Design review of a nanobody against BamE

The site on outer membrane protein assembly factor BamE, from Nitrobacteraceae, posed a problem of mixed chemistry. Its helices and loops set small and nonpolar residues beside charged and amide side chains. A binder covering such a surface has to bury the greasy parts while compensating any polar group that it cuts off from water.

Target sequence: MRVLGVVALAAALCGCAFQRAQVAQDARAQMVGMSKEQVLACMGPPANKAAEGQTEVWSYNSGDGTVVASGSASYGSFSGRSSQRFCHINVVMSGGGVAAVNYQGPTGGLITAGEQCAYAVDPCVKKQ

Starting nanobody: DVQLVESGGGLVQPGGSLRLSCAASGRTSDIPSMGWFRQAPGKEREFIGAIRLSNGYTYYALSEKGRFTISRDNSKNTLYLQMNSLRPEDTAVYYCAALDKYRDFPNGELYWGQGTLVTVSS

Backbone model:
């Protein structure tokens, strides 16, 4: 019973970020084959576009502004460091349809990699 | 299925304003986003903006730079496009679109209305 209680609590603490990581992984599979207009409807216009021949890359930024901070202090000085979690999303288009969706950046924690990407791709992903 | 019906198009003078409506009916509970596109004669269909229905967040094509506003009335399943400071180059057929990500469509389905004509002319 005590072991079951601990497991249930740990699962609840990770639930939202874990779900977002699942959404981000689902998007990588489900967005393949979408038209440009479908991507515009669910993600909006890209921050940047690059094109070469029949290949286009639409770049997006995603995240909730989560900041991971650390710092130290010694002898009247403070050395602080902060890093912000985010996701750079590249939607690769070939022949007018999505061929791949790639994520870059510090997109999440150890078991929640990709969760920062969900904020942009969530409307593109099938709901149960 | 989702059905979209646009209304509110017509003739307006340069500098004028017009509000378009898009009434959504049918299976609307699983639509994550709705948006507006337009197509001028001889041009490709152009994205205007969209709204994410889960949180009301709106995003717009850069070319629209604050002249257009998207809003909704969830009690009536109606999407609006408020267009201000209209110019002759805004003359186009305006389309409402909805992305449906429910059930058996792995990539979702983009539903279109039939469009409403907006003419900006003196």
């Amino acid at each position: 019973m005590r072991v079951l209680g601990v497991v249930a609590l740990a699962a609840a603490l990770c639930g939202c970020a874990f779900q977002r990581a699942q959404v981000a992984q689902d998007a990588r599979a489900q967005m393949v084959g979408m038209s440009k207009e479908q991507v515009l409807a669910c993600m909006g216009p890209p921050a940047n576009k690059a094109a070469e021949g029949q290949t286009e890359v639409w770049s997006y930024n995603s995240g909730d502004g989560t900041v991971v901070a650390s710092g130290s202090a010694s002898y009247g000085s403070f050395s602080g460091r902060s890093s912000q979690r985010f996701c750079h999303i590249n939607v690769v288009m070939s022949g007018g349809g999505v061929a791949a969706v790639n994520y870059q950046g510090p997109t999440g924690g150890l078991i929640t990699a990709g969760e920062q990407c969900a904020y942009a791709v969530d409307p593109c992903v099938k709901k149960q | 299925d989702v059905q979209l019906v646009e209304s509110g198009g017509g003739l307006v003078q340069p500098g004028g304003s017009l509000r378009l409506s898009c009434a959504a009916s049918g299976r609307t509970s699983d639509i994550p986003s709705m948006g507006w596109f337009r197509q001028a004669p001889g041009k490709e269909r152009e994205f205007i903006g969209a709204i994410r229905l889960s949180n009301g967040y709106t995003y717009y094509a850069l070319s629209e730079k604050g002249r257009f506003t998207i809003s909704r009335d969830n009690s009536k399943n109606t999407l609006y496009l408020q267009m201000n400071s209209l110019r002759p180059e805004d003359t186009a057929v305006y389309y409402c679109a909805a992305l449906d990500k429910y059930r058996d469509f792995p990539n979702g389905e983009l539903y279109w209305g039939q469009g409403t004509l907006v003419t900006v002319s003196s």

The structures and binding effects described here came from a structure prediction model, so they are plausible estimates and not measurements. Numbering is sequential along each chain and follows no antibody scheme, and residues belong to the binder unless marked as the target's. Each candidate made one swap in the incumbent, the best design up to that point, and was compared with it.

Candidate 1. Y102R replaced a CDR3 tyrosine whose contacts could not be assigned, because the starting design had no reliable placement on the target. When the arginine went in, predicted affinity rose sharply, and this variant became the incumbent. R102 made no consistent contact with the target, so the contacts did not explain the gain. Exchanging an aromatic ring for a flexible, well-solvated side chain may have favored a different loop conformation.

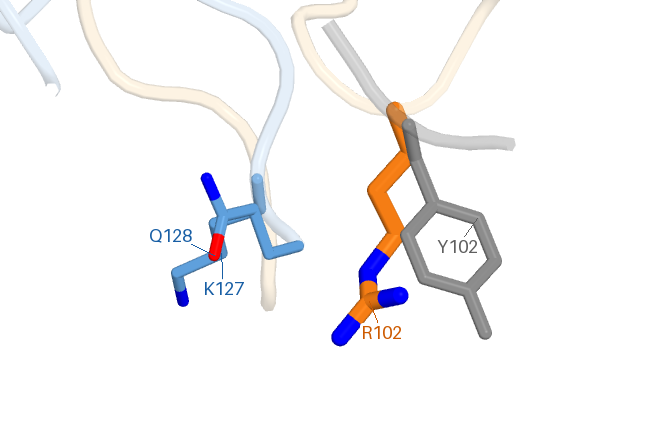
Y102R is shown with target K127 and Q128, with the old side chain in gray, the new one in orange and target residues in blue. In every panel, a dashed line is a polar contact in that particular model; a bond that most other predictions lack is treated as absent in the text.

Candidate 2. K101D reversed the charge of a CDR3 lysine that lay against target V125 and K126. The variant was predicted to bind far worse and was set aside. It could no longer be placed with confidence. Aspartate probably lacked the hydrocarbon length to cover that patch, whatever attraction it might have had for the target's lysine.

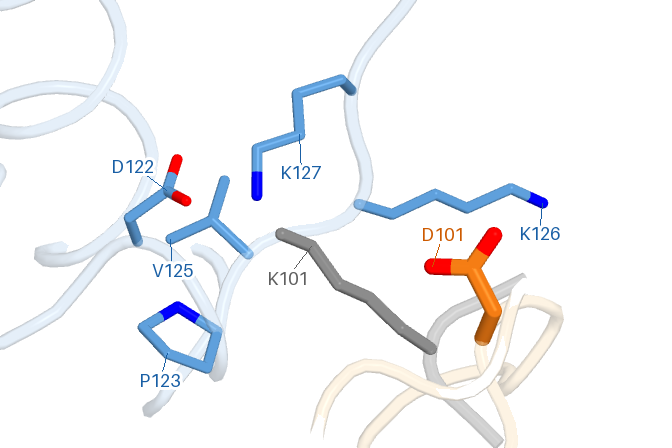
K101D is shown with target P123, V125 and K126.

Candidate 3. Y59A removed a CDR2 tyrosine that hydrogen-bonded to the backbone of target A41 and C42 and rested on target M43, G44 and P45. Introduced into the incumbent, it produced a large loss in predicted binding, so Y59 stayed. No dependable complex emerged. The hydroxyl and the ring were lost together, and either or both could have mattered.

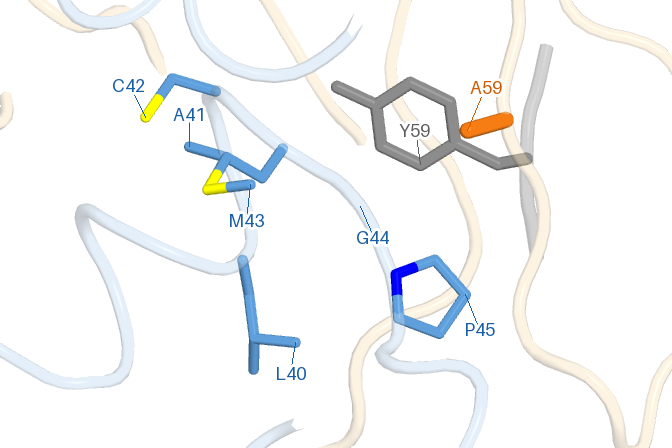
Y59A is shown with the target stretch from L40 to P45.

Candidate 4. E109K reversed the charge of a CDR3 glutamate that only grazed target Q38. Benchmarked against the incumbent, the variant ranked higher for predicted binding and took its place. K109 likewise only grazed target Q38, and a salt bridge between D104 and target K126 disappeared, so the contacts offered no explanation. A more favorable charge balance near target E37 was one possibility.

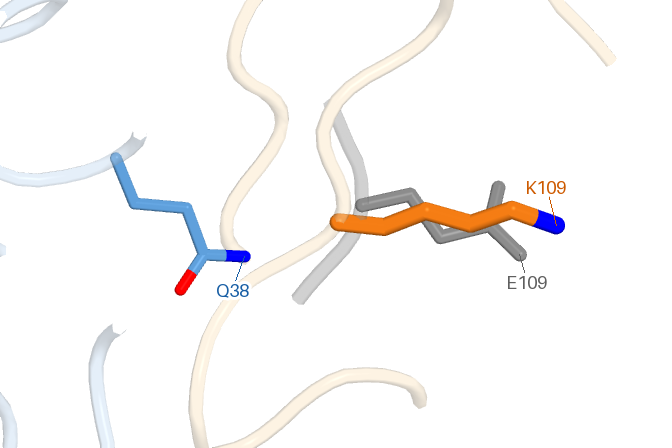
E109K is shown with target Q38.

Candidate 5. G108N added a side chain to a CDR3 glycine whose backbone hydrogen-bonded to target Q38. With asparagine there, predicted affinity fell steeply, and the swap was dropped. The binder had no well-defined position on the target. Glycine may have allowed a close approach or a backbone turn that asparagine could not.

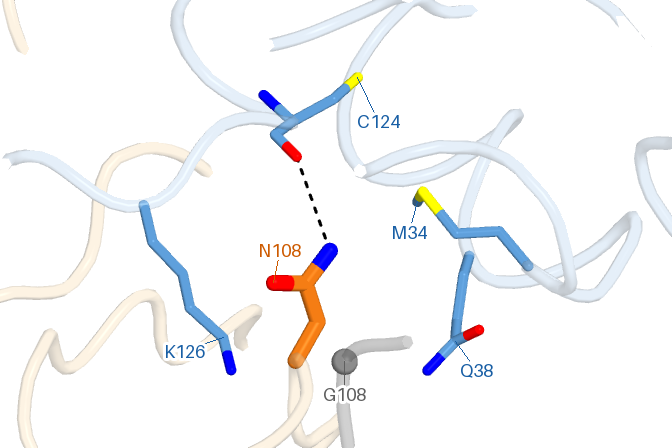
G108N is shown with target M34, Q38, C124 and K126.

Candidate 6. N107A trimmed a CDR3 asparagine that sat against target G33. The variant was modelled as binding far worse and was not kept. A107 still touched target G33, so the contacts alone did not account for the loss. The amide may have served a polar role that a methyl group could not fill.

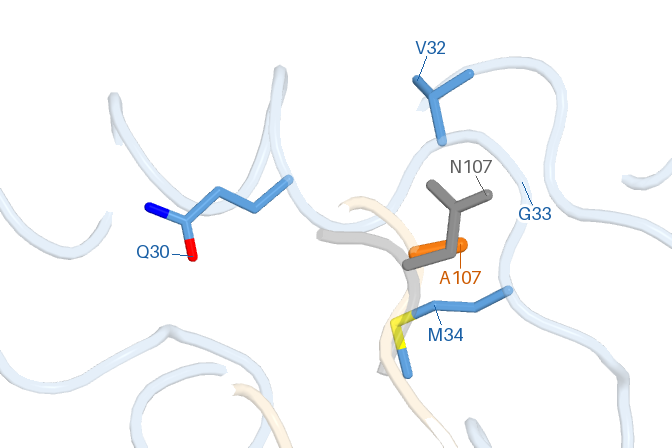
N107A is shown with target V32, G33 and M34.

Candidate 7. N107S put a small hydroxyl side chain in place of the same asparagine beside target G33. In the incumbent it produced no net change in predicted binding, and N107 was retained. S107 hydrogen-bonded to the backbone of target V32 and contacted target G33 and M34. Set beside the alanine result, this suggested that the position needed a compact side chain able to hydrogen-bond.

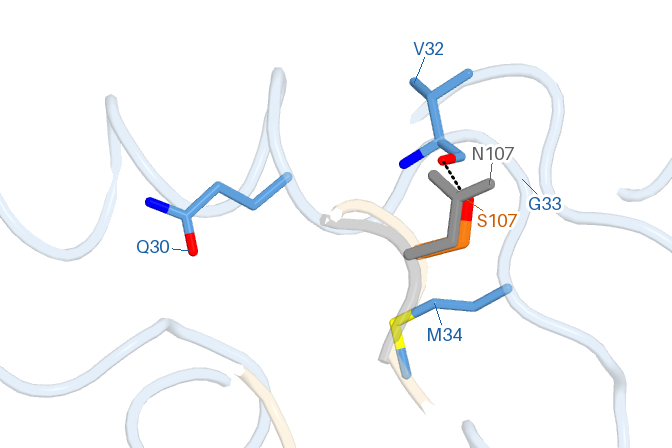
N107S is shown with target V32, G33 and M34.

Candidate 8. S33V replaced a CDR1 serine that hydrogen-bonded to the backbone of target A41. Against the incumbent, the variant ranked far lower for predicted binding and was discarded. V33 nestled against target A41, C42 and P123, while Y59 gained packing and a hydrogen bond at the backbone of target A41. These additions apparently did not repay the loss of the serine's hydroxyl or the cost of fitting a branched side chain.

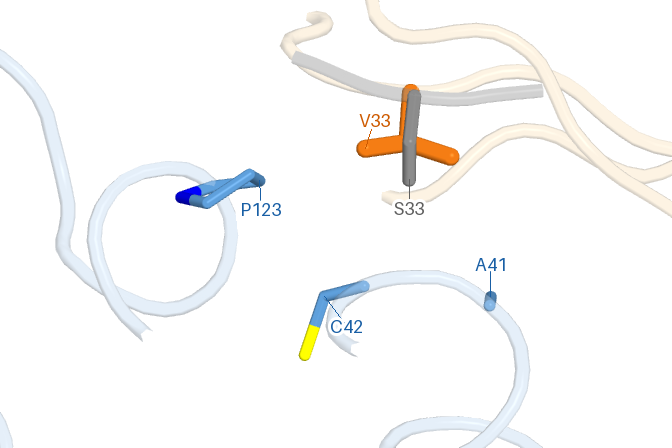
S33V is shown with target A41, C42 and P123.

Candidate 9. N107F placed an aromatic ring where asparagine had met target G33. When phenylalanine went in, predicted affinity dropped heavily, and the incumbent stood. No trustworthy binding arrangement remained. The ring was both bulky and nonpolar, which fitted the inferred preference for a small polar residue here.

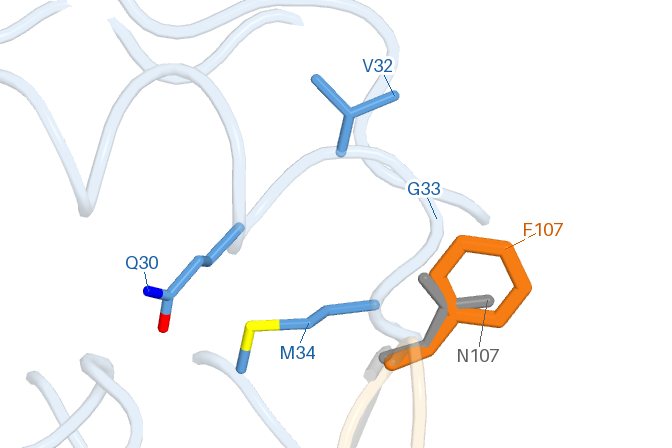
N107F is shown with target Q30, V32, G33 and M34.

Candidate 10. R52Y exchanged a CDR2 arginine that hydrogen-bonded to the backbone of target Y119 and A120 and leaned on target P123. The variant was predicted to bind much more weakly, so R52 stayed. Its placement was uncertain. Arginine can donate hydrogen bonds to several carbonyls at once, a pattern that tyrosine's single hydroxyl probably could not reproduce.

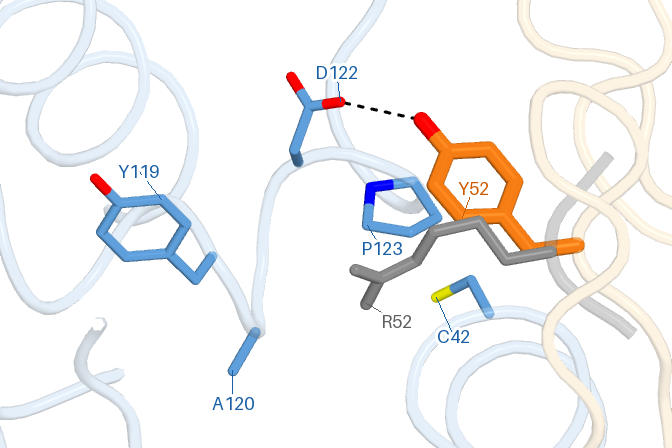
R52Y is shown with target Y119, A120 and P123.

Candidate 11. R102W changed the CDR3 arginine, which by then brushed target K126. Introduced into the incumbent, it produced a large loss in computed binding and was rejected. W102 made only glancing contact with target K126 and K127, which did little to explain the loss. Tyrosine had also fared poorly here, suggesting that large aromatic groups disturbed the loop.

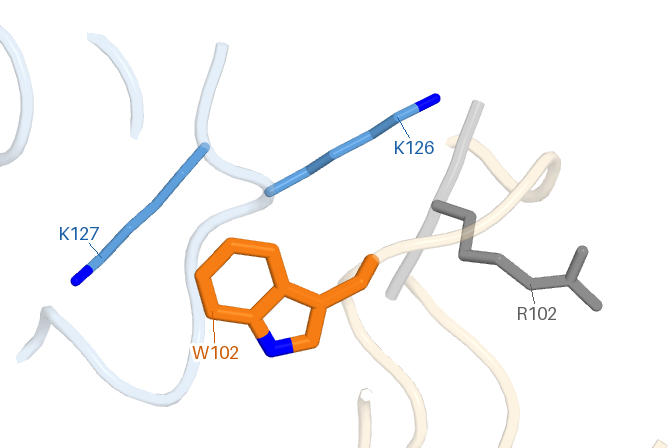
R102W is shown with target K126 and K127.

Candidate 12. L110H replaced a CDR3 leucine that lay across target E37 and Q38. Benchmarked against the incumbent, the variant ranked far lower for predicted binding and went no further. It yielded no credible docked structure. Leucine probably covered the hydrocarbon stems of those polar side chains in a way that a flat, more polar imidazole could not.

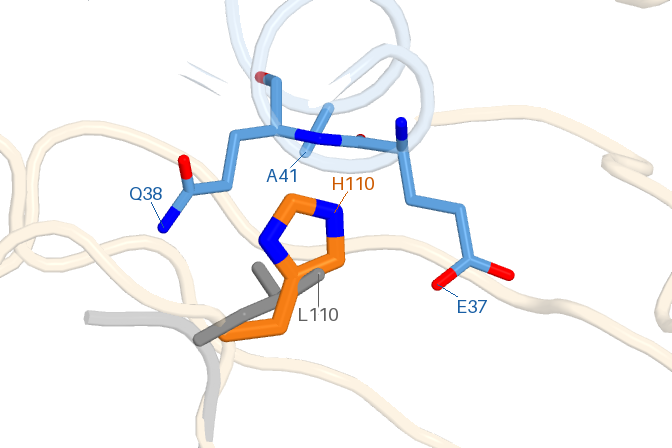
L110H is shown laid onto the earlier design's pose, with target E37, Q38 and A41.

Candidate 13. P32I replaced a CDR1 proline that rested on target P123. With isoleucine in the binder, predicted affinity fell sharply, and P32 was kept. I32 only skimmed target P123 and C124. R45 also lost its salt bridge to target E37, and R52 its hydrogen bond to the backbone of target Y119. Proline's compact, rigid ring may therefore have helped seat the wider interface.

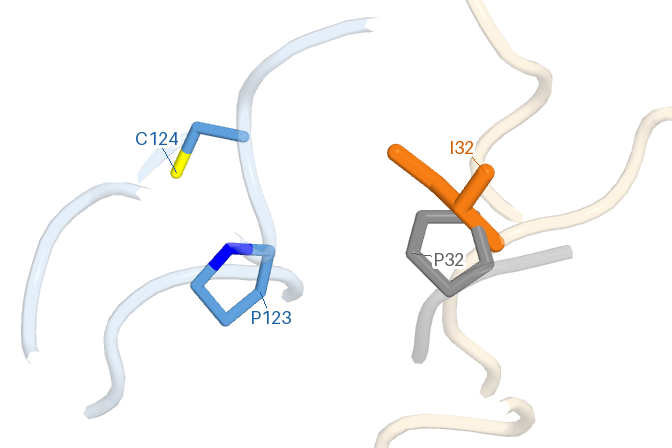
P32I is shown with target P123 and C124.

Candidate 14. R102S shortened the arginine that lightly touched target K126. The variant was expected to bind about as well, and the incumbent kept R102. S102 touched target K126 just as lightly, while N107 lost its packing against target G33. Positive charge thus seemed dispensable here, and the earlier gain from Y102R more likely came from removing tyrosine.

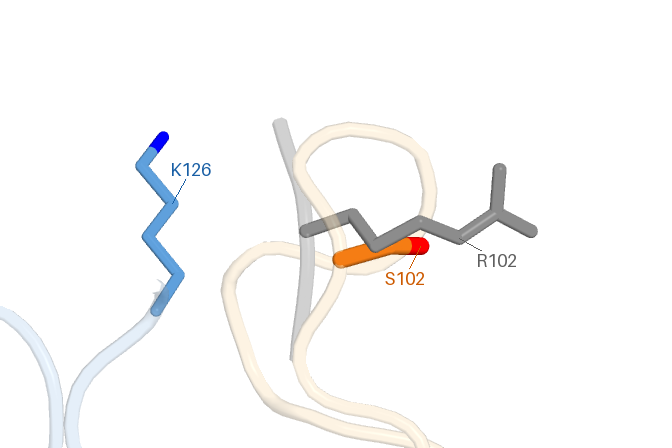
R102S is shown with target K126.

Candidate 15. L110V shortened the leucine that covered target E37 and Q38. Placed in the incumbent, it produced a large loss in predicted binding, so L110 remained. The complex could not be modelled reliably. With histidine also disfavored, the position appeared to need leucine's reach and shape as well as its nonpolar character.

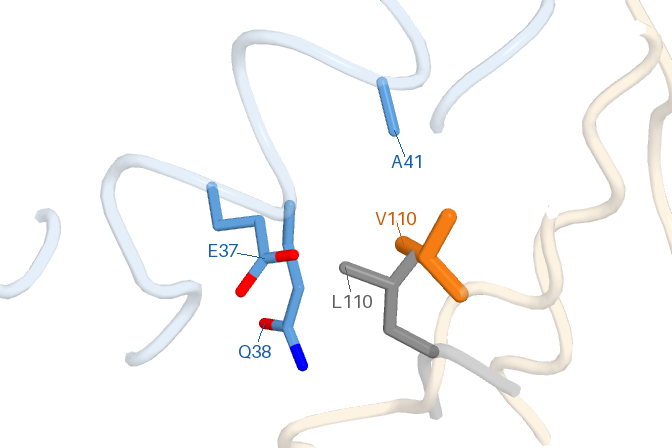
L110V is shown with target E37, Q38 and A41.

Candidate 16. G108Q put a long amide side chain on the glycine whose backbone bonded to target Q38. Compared with the incumbent, the variant ranked far lower for predicted binding and was dropped. Like G108N, it had no convincing placement. Both results suggested a need for glycine's size or flexibility, although only amide replacements were tested.

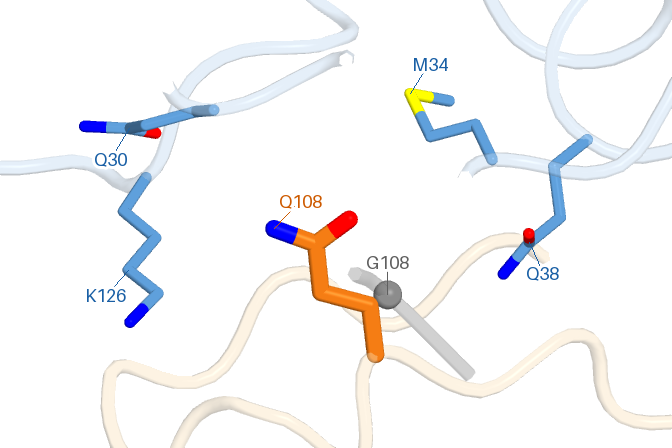
G108Q is shown with target Q30, M34, Q38 and K126.

Candidate 17. K101L replaced the lysine that at this stage hydrogen-bonded to the backbone of target Q30 and lay along target C124, V125 and K126. When leucine went in, predicted affinity rose, and the variant became the incumbent. L101 gave up the hydrogen bond but stayed against target C124 and V125. New hydrogen bonds ran from the backbones of F105 and P106 to target K126, and from the backbone of N107 to target Q38. Leucine probably preserved packing that aspartate could not supply, while removing a positive charge may have let target K126 approach the loop.

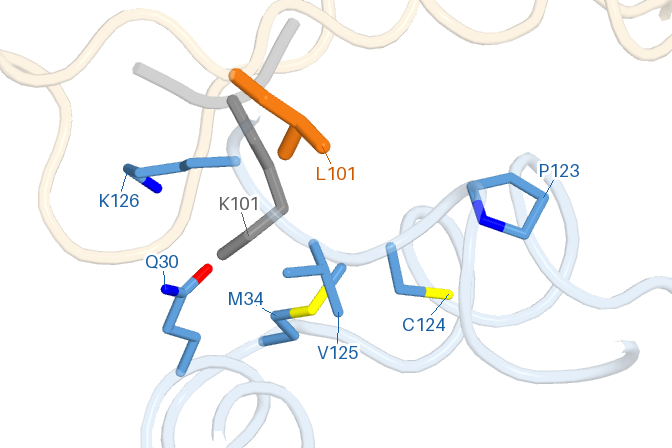
K101L is shown with target Q30, C124, V125 and K126.

Candidate 18. R103D reversed the charge of a CDR3 arginine in marginal contact with target K126 and Q128. The variant was predicted to bind about as well and was not adopted. D103 remained at the edge of target K126, and L101 gained contact with that same lysine. The position was probably too exposed for its charge to matter much.

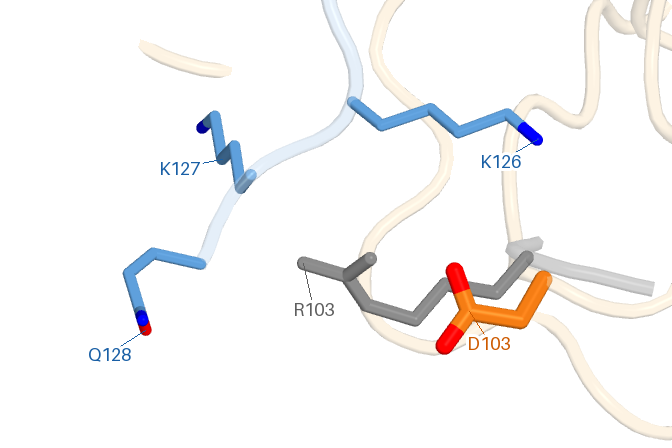
R103D is shown with target K126, K127 and Q128.

The best design overall was candidate 17, which carried Y102R, E109K and K101L. It was predicted to bind far better than the start, and its interface was modelled with confidence.

Final nanobody: DVQLVESGGGLVQPGGSLRLSCAASGRTSDIPSMGWFRQAPGKEREFIGAIRLSNGYTYYALSEKGRFTISRDNSKNTLYLQMNSLRPEDTAVYYCAALDLRRDFPNGKLYWGQGTLVTVSS

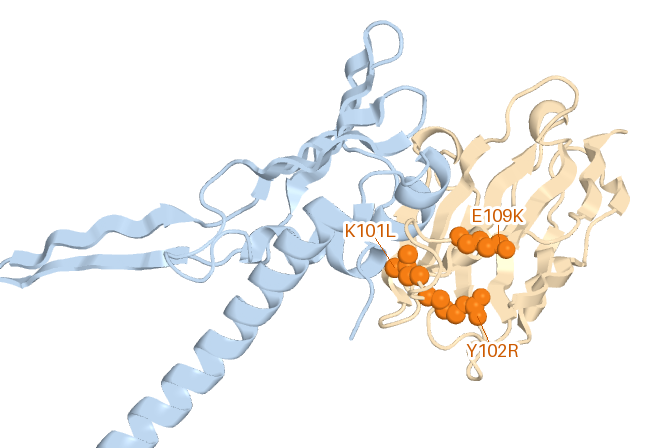
The final complex is shown with the target in pale blue, the binder in pale orange and the side chains that differ from the start as orange spheres.

The predictions favored a binder that satisfied the target's exposed backbone with well-placed polar side chains. In the final complex, S33 bonded to the main chain at target A41, Y59 at target C42, R52 at target Y119 and A120, and N107 at target V32. These roles suited, in turn, a small hydroxyl, a phenol, a guanidinium and a compact polar group, either asparagine or serine. CDR3 also offered its own backbone, from F105 through G108, to target K126 and Q38, with glycine preferred at 108.

Around those bonds, the predictions favored closely fitted nonpolar residues: proline at 32 against target P123, leucine at 101 against target C124 and V125, and leucine at 110 across target E37 and Q38. Framework residues F37, R45 and W112 surrounded target E37, with R45 forming a salt bridge, while F47, A50 and L99 covered neighboring helical residues of the target. None of those six was varied, so their importance remained untested.

The models disfavored nonpolar replacements for the hydrogen-bonding side chains, tyrosine at 52, aspartate at 101, aromatics at 102, amides at 108, and histidine or even valine at 110. Lysine was preferred over glutamate at 109, for no clear structural reason. The most room for change lay at the rim, where position 102 accepted arginine or serine and position 103 accepted either charge.